Minibinder substitutions against an alkaline phosphatase and chaperone DnaJ domain-containing protein fusion

The target is a bacterial fusion of alkaline phosphatase and a chaperone DnaJ domain-containing protein, or possibly one domain of it.

Target sequence: MLPLLFTPVTKGSGGSGGSGGSGRDLRAELPLTLEEAFHGGERVVEVAGRRVSVRIPPGVREGSVIRVPGMGGQGNPPGDLLLVVRLLPH

Starting binder sequence: DLYYNSNYRYIVNFLSEDEDDVERVAAELDAYDGVKVRRYFDEDDGIYELNITLRGSELSPDEVRRIIERKAPKGGEIFIIRIFDKAQ

The predicted pose of the binder on its target:
């Protein structure tokens, strides 16, 4: 029986991160105003001292996923960071 | 005041195989202002995941880590993610 309060997800990879294994994908909410979502823009993300600039395409919607390759958990290969757009109400 | 608004956001991911630990952490964090918790379970790996967004938050990422360490004695993985606006 699935846990009542947890949303099921599928990572797609055959293994979890561990010593010497593939890195985990990570998720982070990306809050945007409606104006920011309409125009798009850029953000800098930082994980474990690594920084990258990420383009936000114009017209992203609530729940749009922006994948940032290699910015997830450590591993070989490293996982990805998934930015999940959340539109701010005002 | 270090974690309210403007130029960046913190997200803390906590991953653990132990459902009871994860739920204890989530229940504690749900009570704090500016702390939003989303709960995921990876059916392929058997891993519970909390995504903890700090926006205008009473808690710093270090305080969140300390809560996790206290409430999740079996441990897990903790990742801290920062997001900034570019060219400020």
């Amino acid at each position: 029986m699935l846990p009542l309060l947890f949303t099921p997800v599928t990572k797609g990879s055959g293994g979890s991160g561990g010593s010497g294994g593939s890195g985990r994908d990570l998720r982070a909410e990306l809050p945007l105003t409606l104006e920011e979502a309409f125009h798009g823009g850029e953000r800098v993300v930082e994980v474990a001292g690594r920084r990258v600039s990420v383009r936000i395409p114009p017209g992203v919607r609530e729940g749009s996923v922006i994948r940032v390759p290699g910015m997830g958990g450590q591993g070989n290969p490293p996982g990805d960071l998934l930015l999940v757009v959340r539109l701010l109400p005002h | 005041d270090l974690y309210y608004n403007s130029n960046y956001r913190y997200i803390v991911n906590f991953l653990s195989e132990d459902e009871d630990d994860v739920e204890r952490v989530a229940a504690e964090l749900d009570a704090y202002d500016g702390v939003k918790v989303r709960r995921y379970f990876d059916e392929d790996d058997g891993i519970y995941e909390l995504n903890i967004t700090l926006r205008g938050s009473e808690l710093s990422p270090d305080e969140v880590r300390r809560i996790i360490e206290r409430k999740a004695p079996k441990g897990g993985e903790i990742f801290i993610i920062r997001i900034f606006d570019k060219a400020q």

Nothing here was measured in a lab: the structures and the effects of all substitutions are computed predictions.

Mutant 1. Binder tyrosine 48 goes to isoleucine and lysine 86 to arginine. Tyr48, in the third strand, rests on target Pro3 and Phe6, while the loop residue Lys86 forms a salt bridge with target Glu42. The pair is expected to make little difference, so the starting binder remains the working design. Ile48 finds no steady partner and the new arginine only grazes the target. The binder shifts, and new contacts with target Arg24 and Arg27 may offset the losses.

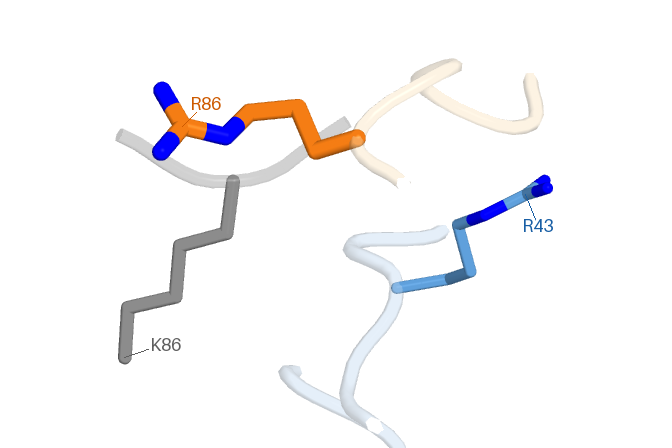
Lysine 86 to arginine near target Arg43, with the old binder overlaid on the new pose, the old side chain gray, the new one orange and target residues blue. Throughout, dashed lines are the polar contacts of just the one model drawn; the text counts only contacts that most of the models share.

Mutant 2. Lysine 71, in the binder's second helix and without a steady target contact, goes to tyrosine. No real change is expected, and the substitution is dropped. Tyr71 also stays clear of the target, which probably explains the indifference.

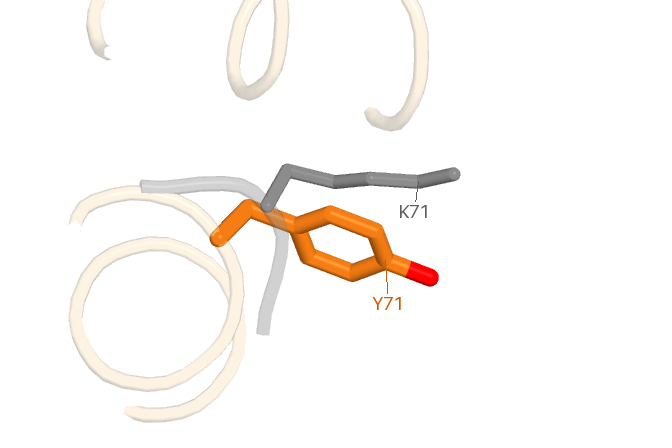
Lysine 71 to tyrosine, with no target residue close enough to draw.

Mutant 3. Binder lysine 36 goes to arginine and phenylalanine 79 to histidine. Lys36, in the second strand, brushes target Glu29; Phe79, in the fourth, lies against target Leu26 and Gly73. Together they are expected to be neutral, and neither is kept. Arg36 gains a salt bridge to Glu29 but sits near the like charge of target Arg86, so attraction and repulsion may cancel. His79 retains only Leu26.

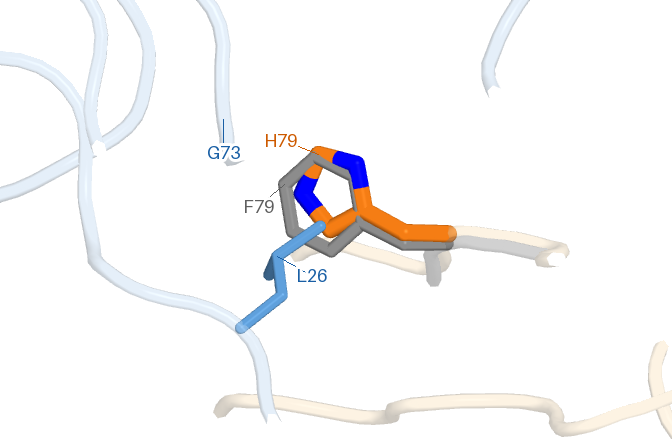
Phenylalanine 79 to histidine, with target Leu26 and Gly73.

Mutant 4. Isoleucine 83, which packs from the binder's fourth strand against target Leu30 and Arg43, goes to methionine. This is expected neither to help nor to hurt, and Ile83 stays. The flexible methionine touches target Leu30 and Val45, while binder Ile81 loses target Ala28 and Leu81. Hydrophobic packing seems to be redistributed without a net gain.

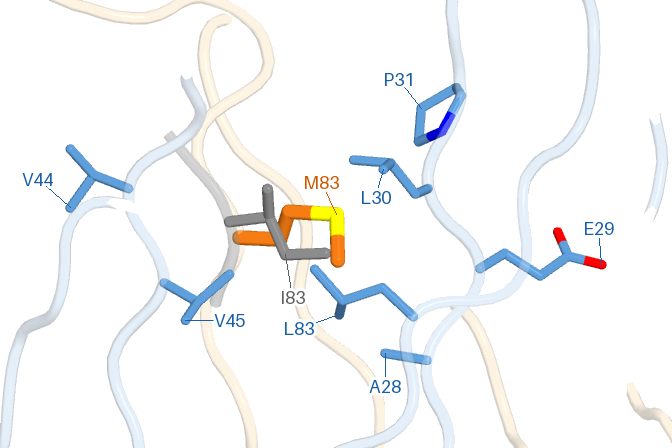
Isoleucine 83 to methionine among target residues including Leu30, Val44 and Val45.

Mutant 5. Binder phenylalanine 79, the ring against target Leu26 and Gly73, goes to valine. The expected effect is negligible, and the working design stands. Like histidine, valine holds on to Leu26 alone, suggesting that the reach to Gly73 adds little.

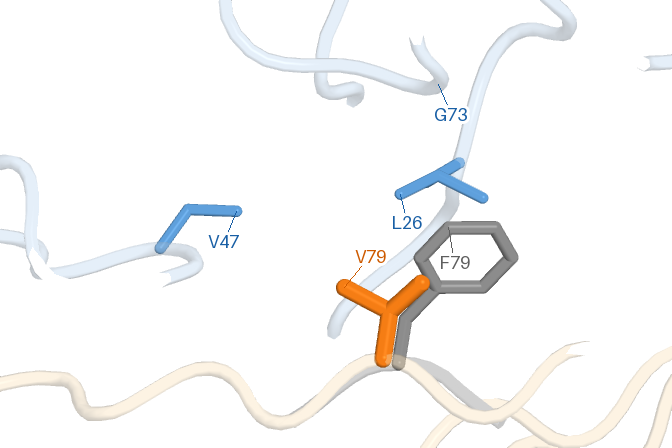
Phenylalanine 79 to valine, with target Leu26, Val47 and Gly73.

Mutant 6. Phenylalanine 84, in the binder's fourth strand, goes to tyrosine. Its backbone hydrogen-bonds with target Val44, and it packs against Val44 and target Arg51. The mutant is expected to perform about as before and is set aside. Tyr84 keeps the Val44 contacts and exchanges Arg51 for a hydrogen bond to target Glu46. The backbone pairing may matter more here than the side chain.

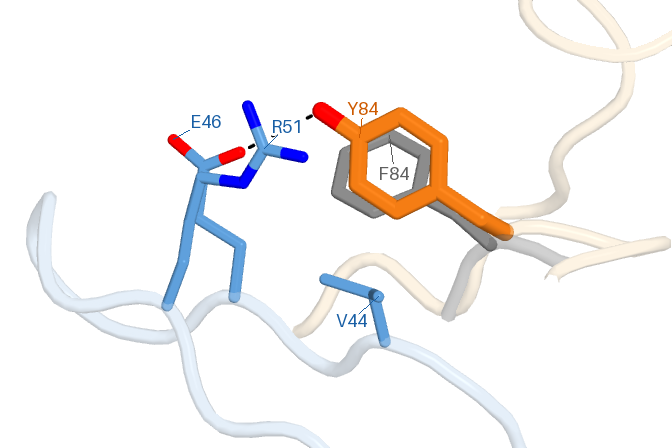
Phenylalanine 84 to tyrosine, with target Val44, Glu46 and Arg51.

Mutant 7. Aspartate 45, a binder loop residue that skims target Lys11, Gly15, Ser16 and Arg24, goes to serine. Little change is expected, so Asp45 stays. Ser45 makes no steady contact, and the binder loses some packing on target Leu2 and Pro3. These peripheral contacts appear dispensable.

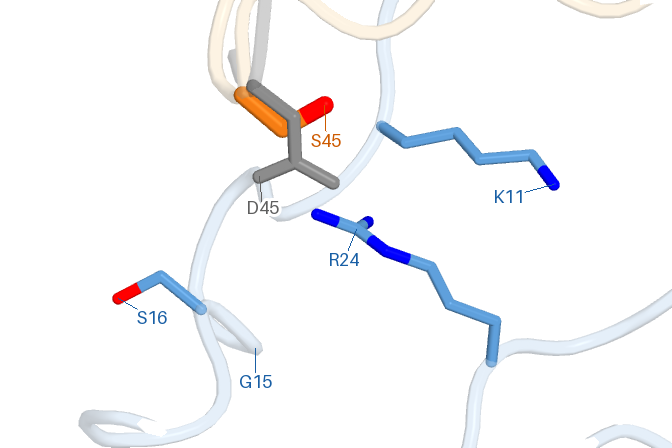
Aspartate 45 to serine, with target Lys11, Gly15, Ser16 and Arg24.

Mutant 8. The same lightly engaged aspartate 45 goes to glutamate. The longer acid is expected to leave things much as they are and is not adopted. Glu45 reaches target Ser13, while binder Asp42 loses target Lys11. Ser13 lies in a stretch rich in glycine and serine, probably too mobile to offer much grip.

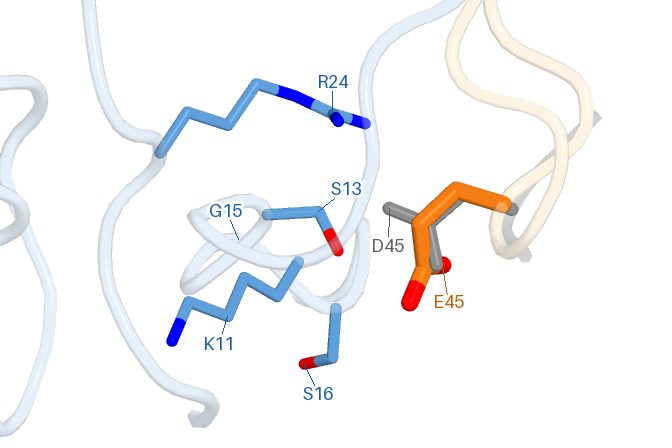
Aspartate 45 to glutamate, with target Lys11, Ser13, Gly15, Ser16 and Arg24.

Mutant 9. Binder glutamate 23 goes to isoleucine and arginine 38 to lysine. Glu23, in the first helix, grazes target Leu5 and Phe6. Arg38, in the second strand, forms a salt bridge with target Glu29 close to the positive target Arg86. No net effect is expected, and both are discarded. Ile23 settles against Phe6 and Lys38 preserves the bridge, but lost packing on target Pro3, Leu5 and Lys11 may cancel any gain.

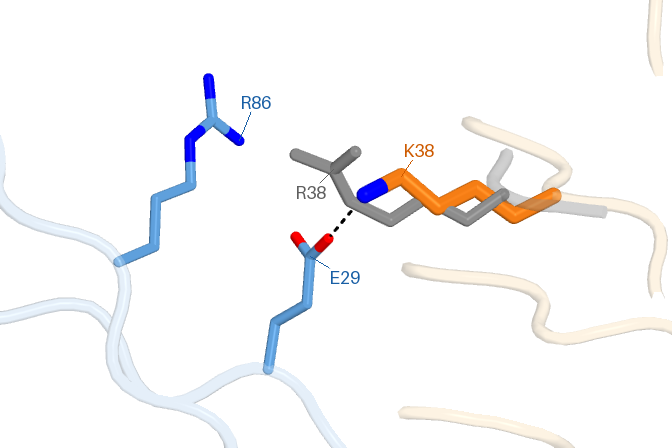
Arginine 38 to lysine, with target Glu29 and Arg86.

Mutant 10. Binder arginine 9 goes to tyrosine and aspartate 85 to asparagine. Arg9, in the first strand, leans on target Pro31, and the loop residue Asp85 forms a salt bridge with target Arg43. The combination is expected to help greatly and becomes the working design. Tyr9 keeps Pro31 and adds a hydrogen bond to the backbone of target Glu29. Asn85 gives up the salt bridge for a hydrogen bond involving the backbone, still with Arg43. Elsewhere, binder Lys36 pairs with Glu29 and Arg55 meets Pro31. Aromatic rings sit well against proline, so tyrosine may anchor this edge better, but neither substitution is tested alone and the credit cannot be divided.

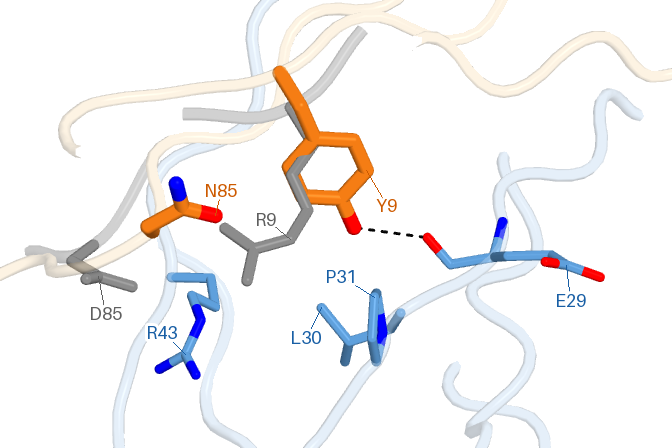
Arginine 9 to tyrosine and aspartate 85 to asparagine, with target Glu29, Leu30, Pro31 and Arg43.

Mutant 11. In the new working design, tyrosine 48 goes to glutamate and phenylalanine 84 to aspartate. Tyr48 covers target Phe6, and Phe84 contacts target Val44 and Arg51. The pair is expected to hurt and is rejected. Asp84 keeps Val44 and forms a salt bridge with Arg51, but Glu48 has no steady partner. The binder moves, Val22 and Arg39 lose target Phe6, and Arg39 loses its backbone hydrogen bond with target Thr7. A charge beside this hydrophobic patch may loosen the strand pairing, although Asp84 could also contribute.

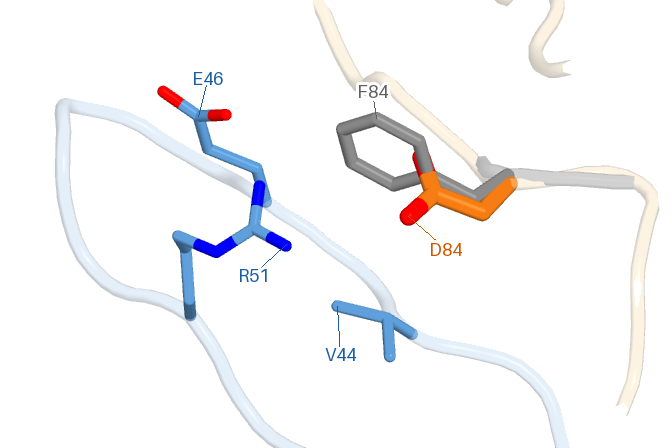
Phenylalanine 84 to aspartate, with target Val44, Glu46 and Arg51.

Mutant 12. Binder tyrosine 40 goes to phenylalanine and threonine 53 to alanine. Tyr40, in the second strand, lies against target Thr7 and Val9; Thr53, in the third, just reaches target Glu29. Removing both hydroxyls this way is expected to hurt, so the working design is unchanged. Phe40 packs as the tyrosine does, and Ala53 loses only a marginal contact. The contacts do not explain the decline or show which substitution causes it.

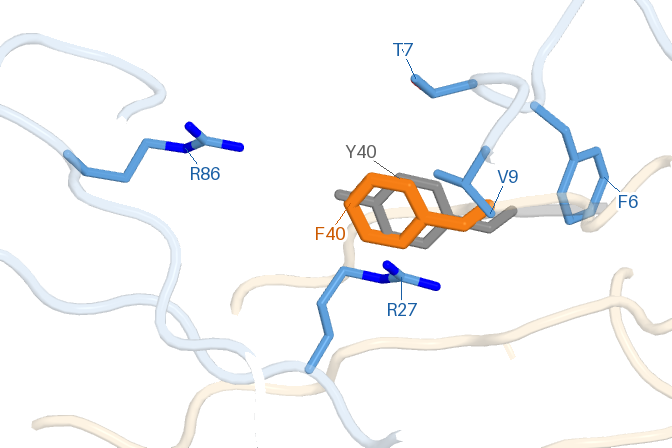
Tyrosine 40 to phenylalanine, with target Phe6, Thr7, Val9, Arg27 and Arg86.

Mutant 13. Binder arginine 38, which bridges to target Glu29 and touches target Arg86, goes to lysine, this time alone. The swap is expected to be neutral, and Arg38 stays. Lys38 keeps both the salt bridge and the nearby like charge, so either basic residue seems to serve.

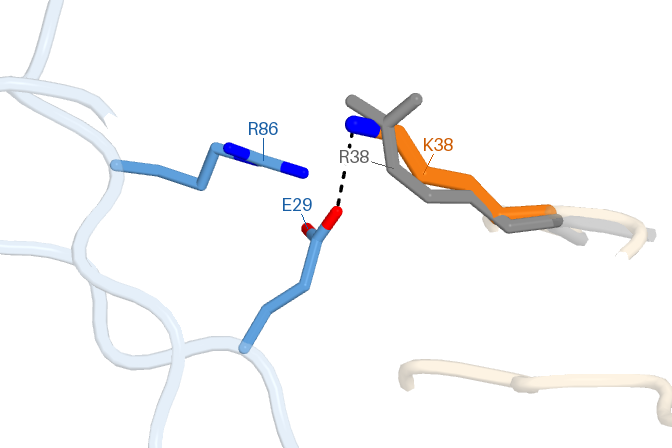
Arginine 38 to lysine on its own, with target Glu29 and Arg86.

Mutant 14. Binder phenylalanine 84, in contact with target Val44 and Arg51, goes to glutamate. No appreciable change is expected, and it is not carried forward. Glu84 keeps the backbone pairing and adds hydrogen bonds with target Arg43 and Val44. Tolerance of an acid here points toward Glu48 as the problem in mutant 11, though the shorter aspartate may behave differently.

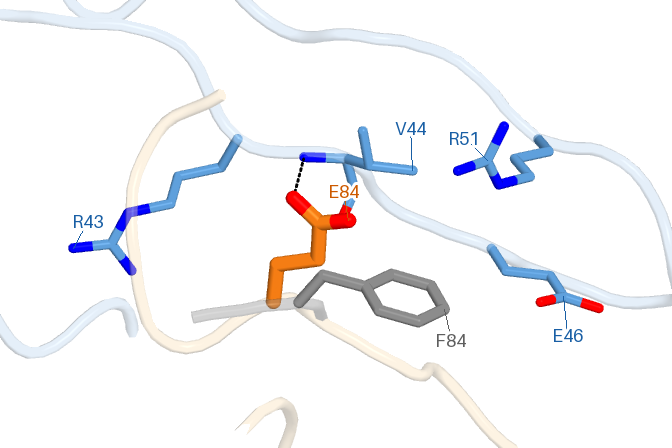
Phenylalanine 84 to glutamate, with target Arg43, Val44, Glu46 and Arg51.

Mutant 15. Aspartate 44, in a binder loop at the fringe of target Thr10 and Lys11, goes to glutamate. This is expected to have little effect, and Asp44 is retained. Glu44 only brushes Thr10, so neither acid appears to contribute much.

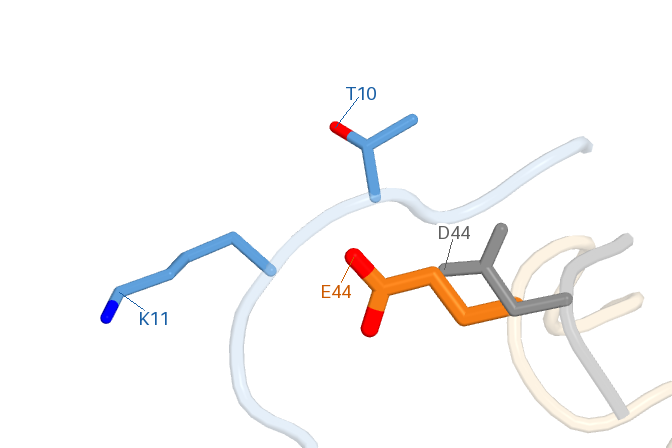
Aspartate 44 to glutamate, with target Thr10 and Lys11.

Mutant 16. Asparagine 51, in the binder's third strand, goes to valine. The asparagine hydrogen-bonds to the backbone of target Arg27. The substitution is expected to help, and it joins the working design. Val51 packs against Arg27, while binder Glu49 picks up a hydrogen bond to that backbone and Ile47 meets target Arg24. Valine favors strands and can lie along the nonpolar part of an arginine, which may outweigh the loss of the Lys36 salt bridge and some Ile81 packing.

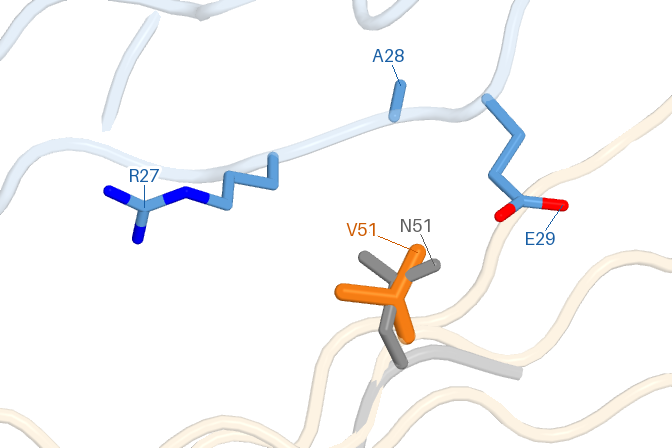
Asparagine 51 to valine, with target Arg27, Ala28 and Glu29.

The best design overall is mutant 16, which carries Tyr9, Val51 and Asn85. It is expected to do far better than the start, and its interface is predicted with confidence.

Final binder sequence: DLYYNSNYYYIVNFLSEDEDDVERVAAELDAYDGVKVRRYFDEDDGIYELVITLRGSELSPDEVRRIIERKAPKGGEIFIIRIFNKAQ

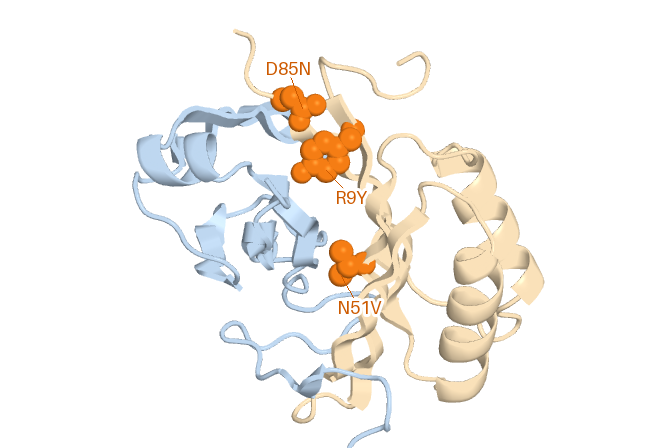
The final complex, with the target pale blue, the binder pale orange and the side chains that differ from the start as orange spheres.

The predictions favor a binder that pairs strands with the target in two places: binder Arg39 and Phe41 with target Thr7 and Val9, and binder Arg82 and Phe84 with target Glu46 and Val44. Nonpolar side chains back these up, with binder Val22, Phe41 and Tyr48 around target Phe6, and Ile81 and Ile83 on target Val47 and Val45.

The predicted gains center on the target strand from Leu26 to Pro31. They favor a small branched hydrophobe at binder position 51, against target Arg27, and tyrosine at 9, against target Pro31, the latter tested only together with asparagine at 85. Either basic residue at binder position 38 suits target Glu29, and the model places binder acids at 49 and 77 against target Arg27 and Arg24.

Binder positions 44, 45, 71, 79, 83 and 84 tolerate the single substitutions tried, without benefit. The predictions argue against combining acids at 48 and 84, with more suspicion on 48, and against replacing Tyr40 and Thr53 together with phenylalanine and alanine.